# Designing a minibinder against FlgN

The surface covered by this binder is a helical face of the flagella synthesis protein FlgN from Marinimicrobium, where leucine, isoleucine and methionine side chains lie among polar and charged ones. The binder has 64 residues and three helices. All structures and outcomes here are model-based predictions, untested by experiment.

Target sequence: MTPSAESVSQMLAHDAQAIEELSQVLLQEREALEQRDLDALPPLIDAKNRLMAALGEHALQRQSWLDAATLPHNHEGWQKWLHQRPDTRGQAPQWQELAEHFEACRALNDINGKIIQRSRQTVGTLLDLLRGQSNDGPSLYNAQGRSGPQGGSQTLVKA

Starting binder: MSDEEIKEELKKAAKENGFSPEGEEIALDEFDKFKKPNKKELDDKEEIKLLISNLLTLAVLIMN

A model of the two together, with the target as the first chain:
């Protein structure tokens, strides 16, 4: 039930690697969103899912240990957990460094969230224009379609 | 924006966020694979997938 200090250190080291990978994935996701490169996005979403599962599992393990110690599920509780145990007290700097990486990664994710919102609006507008040009622009396409079906014929008749 | 300008921006973002040279190189290599125009356009379902992925990522980061 109580983990060893070695187990805690390995968990924190694994999370440091996972958060670095997630930050890389979020930077690549930003690039794909900005270029409207839809084919690049599915592998990035898959990578995010794998990294979320790993980080989430470790967060749940830490919550279980905090519950057993009757400590709150937040940074202050986890800091107390590490400090009140002589064998894990030395891990507090490792956690502080990791927490900074989580904060930086959250900032990257926030930027991507804003781009997703802008990209949604932009793509929707472009799709409406393309649909109007290609199939369903009744007034404008009727003028062009009269060179075929309707709009062009009417213009040509008057010319 | 040219390919070179985009690569410089990616390198800047990677450096600002403390990415490894390997992470930066992987991102640059993926950019080279996607030089051609993307013909596929984003629809409502794909937008929703992106938003959901973004929100789940945020939730996990908050949990940690």
């Amino acid at each position: 039930m109580t983990p060893s200090a070695e187990s805690v250190s390995q968990m924190l080291a694994h999370d440091a690697q996972a958060i670095e990978e997630l930050s890389q994935v979020l930077l690549q996701e930003r690039e794909a969103l900005e270029q409207r490169d839809l084919d690049a996005l599915p592998p990035l979403i898959d990578a995010k899912n794998r990294l979320m599962a790993a980080l989430g599992e470790h967060a749940l393990q830490r919550q279980s240990w905090l519950d057993a110690a009757t400590l709150p599920h937040n940074h202050e509780g986890w800091q107390k957990w590490l400090h009140q145990r002589p064998d894990t007290r030395g891990q507090a700097p490792q956690w502080q460094e990791l927490a900074e990486h989580f904060e930086a990664c959250r900032a990257l994710n926030d930027i991507n969230g804003k781009i997703i919102q802008r990209s949604r609006q932009t793509v929707g507008t472009l799709l409406d224009l393309l649909r109007g040009q290609s199939n369903d622009g009744p007034s404008l396409y009727n003028a062009q379609g009269r060179s075929g079906p309707q709009g062009g014929s009417q213009t040509l008749v008057k010319a | 924006m040219s390919d070179e300008e985009i690569k410089e921006e990616l390198k800047k973002a990677a450096k600002e966020n403390g990415f490894s040279p390997e992470g930066e190189e992987i991102a640059l290599d993926e950019f080279d694979k996607f030089k051609k125009p993307n013909k596929k356009e984003l629809d409502d379902k794909e937008e929703i997938k992106l938003l959901i992925s973004n929100l789940l990522t945020l939730a996990v980061l908050i949990m940690n």

Each trial makes replacements in the binder and is compared with the current lead, initially the starting design.

## The third helix and its flanking loops

Trial 1 combines A14L, K40N and L50W. A14 and K40 have no stable contacts, while L50 nestles against target L33, L41 and I116. Would this variant bind less well than the current lead?

Prediction: Yes, much less well. No reliable complex emerges. Tryptophan may be too bulky for the leucine's niche, although the replacements cannot be separated.

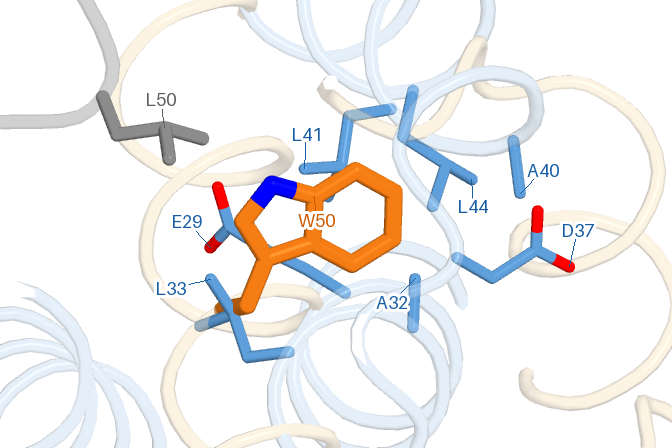
L50W overlaid on the lead's pose near target L33 and L41, with the old side chain gray, the new one orange and target residues blue. In every panel, a dashed line is a polar contact in that particular model; the description keeps to bonds found in a majority of the models.

Trial 2 is N64T. The terminal N64 hydrogen-bonds to target R62 and rests on target F102. Does the replacement leave affinity intact?

Prediction: Yes, affinity is intact. The binder repositions, and T64 keeps the F102 contact without the hydrogen bond, suggesting that this bond is dispensable. The lead stays.

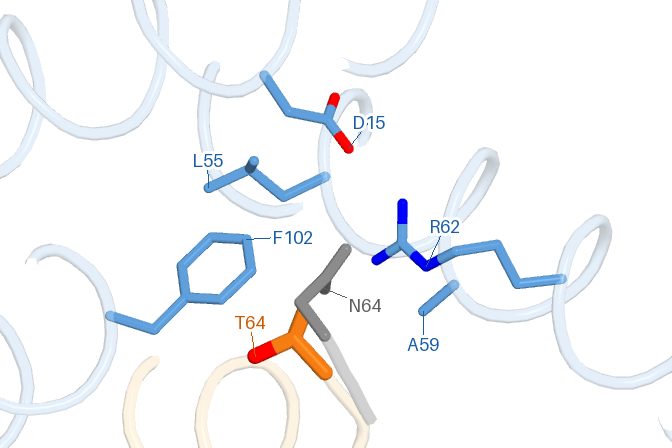
N64T with target R62 and F102.

Trial 3 brings E41D, L42F and L56H. Neither E41 nor L42 steadily touches the target, and L56 lies against target M52. Should we expect improvement?

Prediction: No, expect no meaningful change. In an adjusted pose, F42 leans on target R120, D41 grazes it, and H56 still meets M52. These positions appear tolerant, but nothing is carried forward.

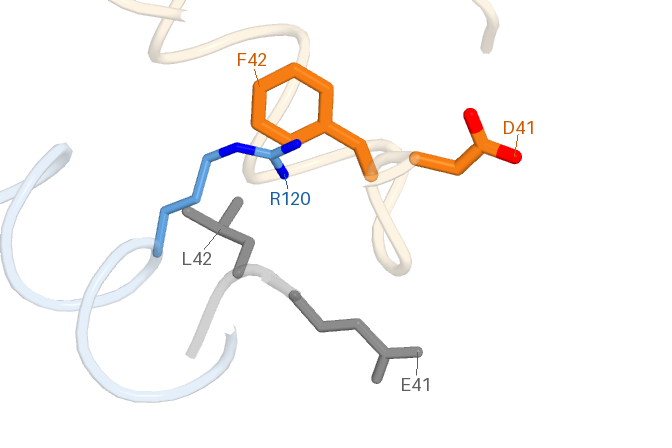
E41D and L42F beside target R120, with the old binder overlaid on the new pose.

Trial 4 makes F31G, E46F and N54T. F31 and E46 lack lasting contacts, whereas N54 hydrogen-bonds to target N109, including its backbone, and touches target I116. Would this variant bind less well?

Prediction: Yes, less well, with no dependable placement. Threonine probably cannot reproduce the amide's hydrogen bonds, and glycine could also destabilize the second helix.

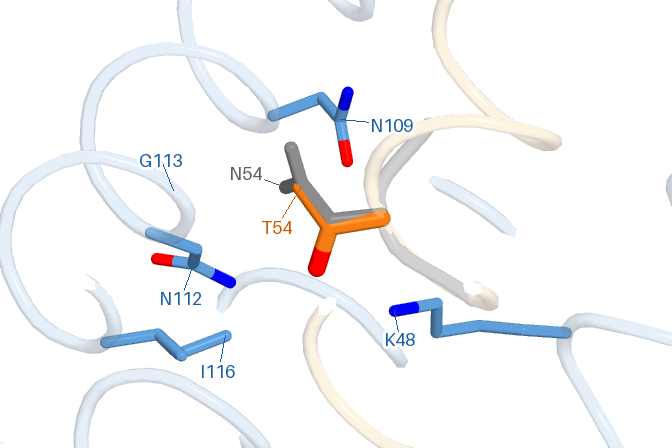
N54T among target N109, G113 and I116.

Trial 5 joins F34Y, N38E and L61F. F34 and N38 have no regular target partners, while L61 sits against target F102, C105 and R106. Is affinity preserved?

Prediction: No, affinity drops, and the binding arrangement is uncertain. A rigid ring may fit poorly in the leucine's place, though either other replacement could contribute.

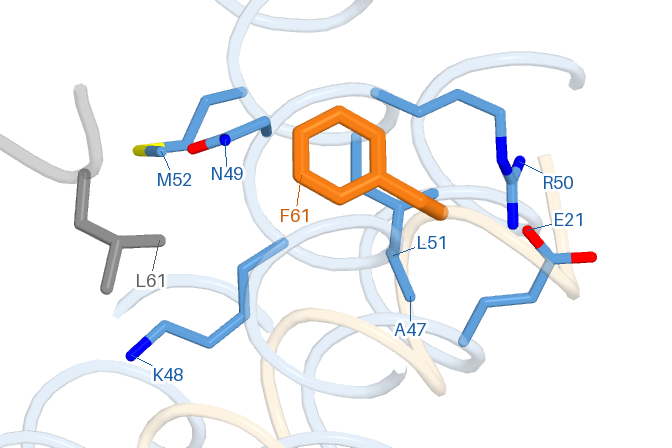
L61F overlaid on the lead's pose, with target K48, N49 and M52.

## The rim and the end of the chain

Trial 6 introduces N17F, F19M and V60I. N17 and F19 make no steady contact, and V60 touches target M52 and L55. Should the binder improve?

Prediction: No, expect much the same binding. The binder settles differently, F17 meets target M52 and A53, and I60 adds target G56, while M19 stays unengaged. The extra contacts bring no net gain, so the lead stays.

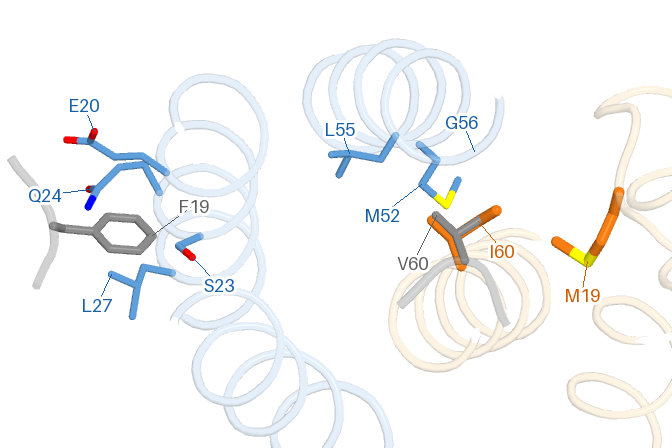
V60I and F19M with target M52, L55 and G56.

Trial 7 is E41R, at a loop position with no persistent target contact. Would the variant bind less well?

Prediction: Yes, less well, and it cannot be placed reliably. The contacts do not explain this. Since aspartate was tolerated in trial 3, the charge reversal may disturb the loop or repel target R120.

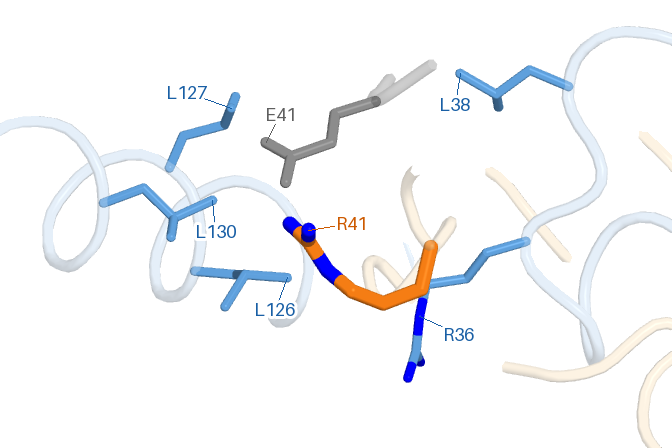
E41R overlaid on the lead's pose, with target R36, L38 and L126.

Trial 8 combines G23Q, F31H and N64D. G23 and F31 do not engage the target, while N64 meets target R62 and F102. Does affinity survive?

Prediction: No, affinity falls, and no clear binding mode remains. Aspartate might seem a good partner for R62, but target D15 is also nearby. Alternatively, losing F31, as in trial 4, may weaken the binder's fold.

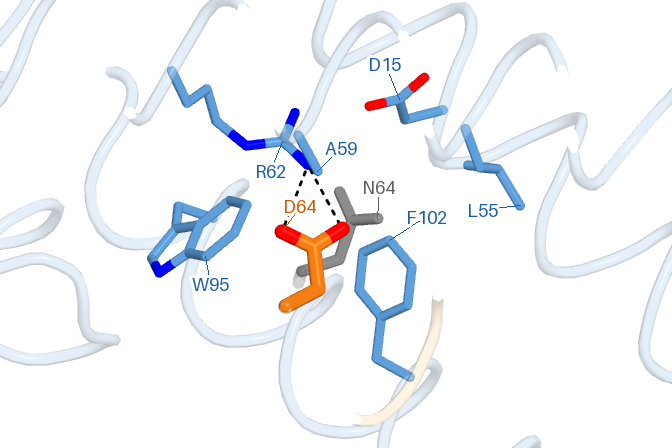
N64D near target D15, R62 and F102.

Trial 9 makes E41Y, E47D and T57N. E41 has no steady partner, E47 skims target I116, S119 and R120, and T57 presses against target L22 and N109. Should we expect a better binder?

Prediction: No, expect a steep decline, with no trustworthy complex. Asparagine lacks threonine's methyl group and may suit this partly nonpolar site poorly, but it is not tested alone.

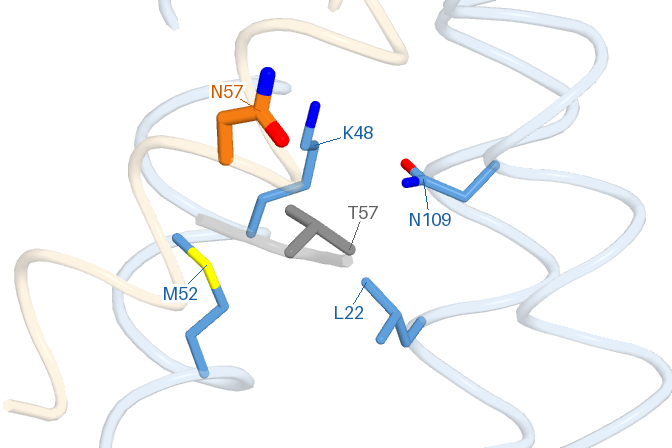
T57N overlaid on the lead's pose, with target L22, M52 and N109.

Trial 10 is N64Q, lengthening the amide that meets target R62 and F102. Would this variant bind less well?

Prediction: No, it would bind better. With some movement of the binder, Q64 keeps both contacts and adds a hydrogen bond to the backbone of target L55. Its extra methylene probably supplies reach that asparagine, threonine and aspartate lack. This variant becomes the current lead.

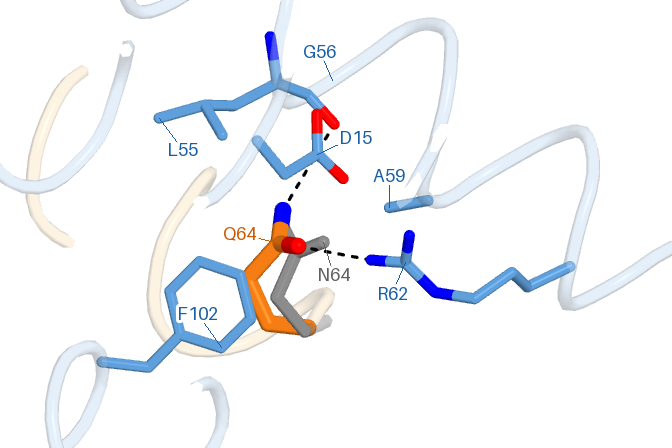
N64Q with target L55, R62 and F102.

## The middle of the binder

Trial 11 brings F34M, L50I and S53E. In the current lead, F34 rests on target Q117, L50 on target L33, L41 and I116, and S53 touches target I45 while hydrogen-bonding to target K48. Is affinity left intact?

Prediction: No, it drops sharply, and the placement is unreliable. Glutamate could pair with lysine but may crowd the serine's site. Altered shapes at binder positions 34 and 50 could also be responsible.

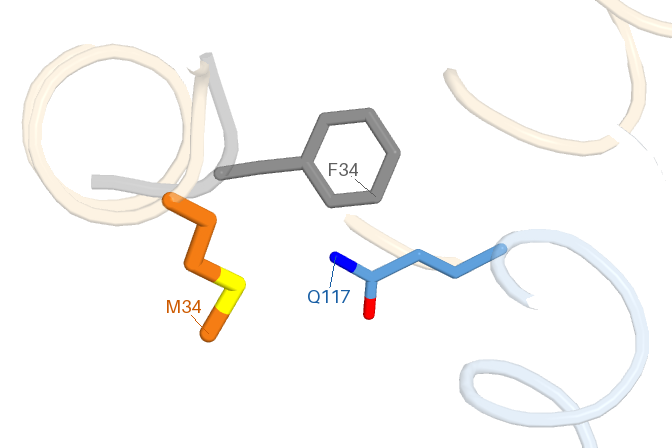
F34M overlaid on the lead's pose beside target Q117.

Trial 12 joins K39Q, S53P and I62Y. K39 brushes target R120, S53 meets target I45 and K48, and I62 lies along target R106. Should binding improve?

Prediction: No, expect a large decline and no well-defined complex. Proline is the likeliest cause, since it removes the serine hydroxyl and tends to disrupt helices.

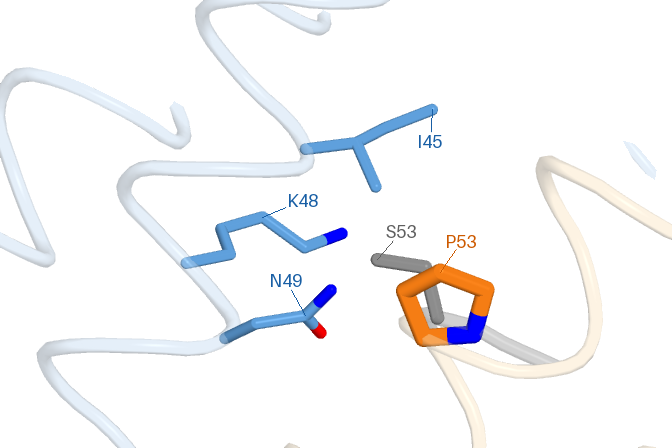
S53P with target I45, K48 and N49.

Trial 13 introduces P37K, K40N and L51I. P37 and K40 lack stable contacts, and L51 only grazes target I116. Would this variant bind less well?

Prediction: No, it would bind much better. N40 makes a backbone hydrogen bond with target R120, K37 brushes target Q117, and I51 still grazes I116. Binder L50 loses target L33, and binder M63 loses target L60. Removing proline may let the loop settle against R120, but credit belongs to the set, especially as K40N also appeared in trial 1. All three enter the current lead.

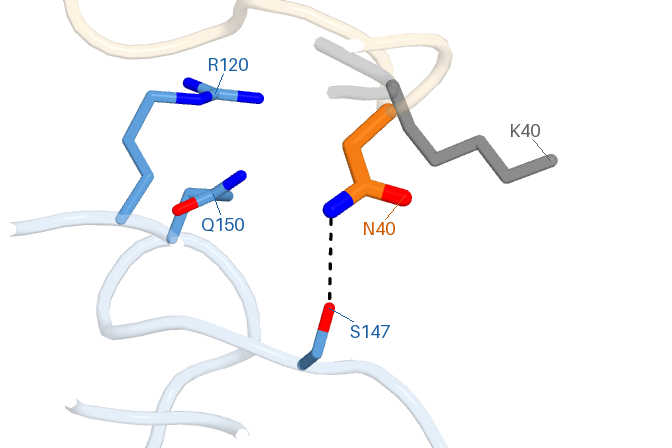
K40N with target R120, S147 and Q150.

## The outer helices and the connecting loop

Trial 14 combines N17I, G23E and V60F. N17 now touches target N49, G23 has no partner, and V60 meets target M52 and L55. Does affinity hold?

Prediction: Affinity actually increases. I17 spreads across target N49, M52 and A53, F60 extends to target G56, and E23 remains unengaged. Binder L50 regains target L33, and both it and N54 gain target I116, while binder S20, L56 and T57 lose target L60, M52 and L22, respectively.

Better nonpolar coverage around M52 may help, although similar contacts gave no gain in trial 6. Glutamate may also stabilize the second helix. All three replacements are carried forward.

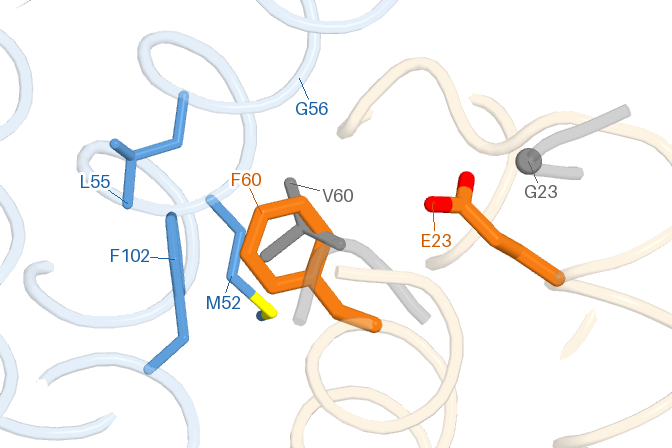
V60F and G23E with target M52, L55 and G56.

Trial 15 makes I17M, K37H and N54F. I17 covers target N49, M52 and A53, K37 skims target Q117, and N54 hydrogen-bonds to target N109 beside I116. Should we expect improvement?

Prediction: No, expect a severe decline, without a credible placement. Phenylalanine cannot supply the amide's hydrogen bonds. Together with trial 4, this points to N54, though neither trial isolates it.

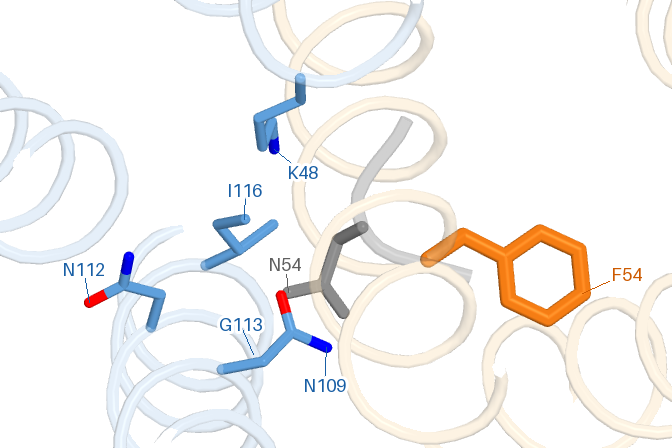
N54F overlaid on the lead's pose among target N109, G113 and I116.

Trial 16 brings K35R, E46L and E47D. K35 has no steady contact, E46 brushes target P42, and E47 forms a salt bridge with target R120. Would the variant bind less well?

Prediction: No, about as well. L46 meets target L38, L41 and P42, D47 keeps the salt bridge, and R35 stays unengaged. Binder L50 trades target L33 for I45, and binder N40 loses its bond to R120. Gains and losses may cancel, and the lead stays.

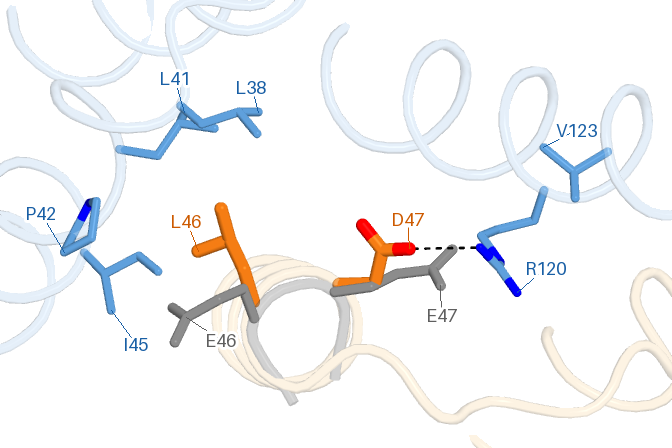
E46L and E47D with target L38, L41, P42 and R120.

Trial 17 is N38D, at a loop residue now resting against target R120. Is affinity preserved?

Prediction: No, it falls steeply, leaving the complex uncertain. The contacts do not explain why an acid beside arginine fares so poorly. The binder's acid-rich loop may resist more negative charge, which would also fit N38E in trial 5.

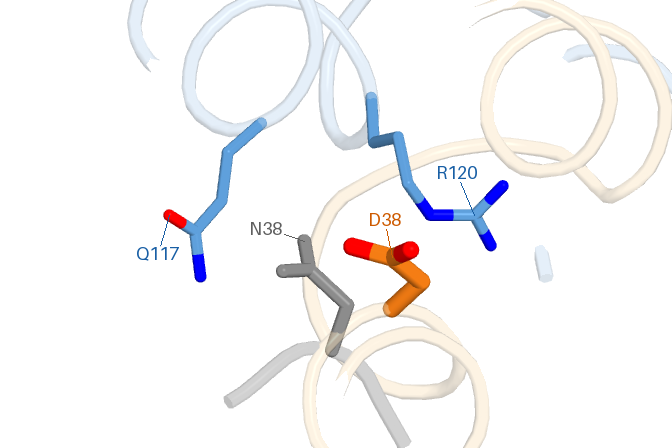
N38D overlaid on the lead's pose near target Q117 and R120.

Trial 18 is A13V, at a first-helix position without a lasting target contact. Should the binder improve?

Prediction: No, expect no meaningful change. V13 just reaches target N49, probably too lightly to matter, and the lead stays.

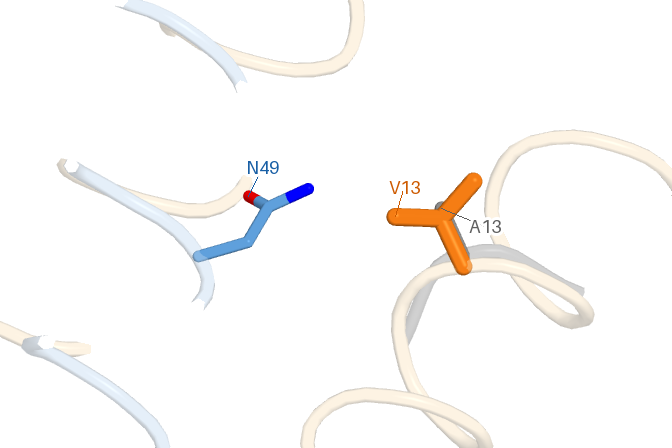
A13V beside target N49.

## What this surface favors

The best design comes from trial 14 and carries N17I, G23E, P37K, K40N, L51I, V60F and N64Q. It is predicted to bind much better than the start, with a confidently modelled interface.

Final binder: MSDEEIKEELKKAAKEIGFSPEEEEIALDEFDKFKKKNKNELDDKEEIKLIISNLLTLAFLIMQ

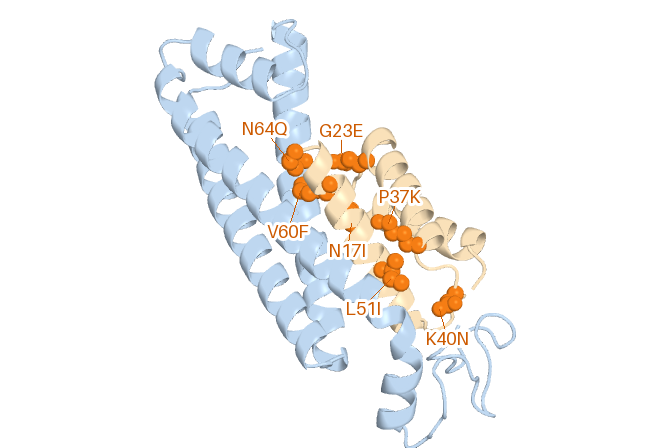
The final complex, with the target pale blue, the binder pale orange and side chains that differ from the start as orange spheres.

The predictions favor a third helix that carries the interface, with leucine at binder position 50 against target L33, L41 and I116, and at 61 against target C105 and R106. Between them, they favor a small hydroxyl at 53 for target K48, asparagine at 54 for target N109, and threonine at 57. These preferences are inferred from grouped replacements, as is the value of nonpolar I17 and F60 around target M52.

Glutamine is favored at binder position 64, where the final model shows it touching target F102 and making a backbone hydrogen bond with target H75. Target R120 is met by an acid at binder position 47 and by the binder's loop, with asparagines at 38 and 40.

The clearest things to avoid, according to the predictions, are aspartate at binder position 38 and arginine at 41. Bulky rings at 50, 54 or 61 and proline within the third helix also look unfavorable, and added contacts at the rim do not by themselves promise a gain.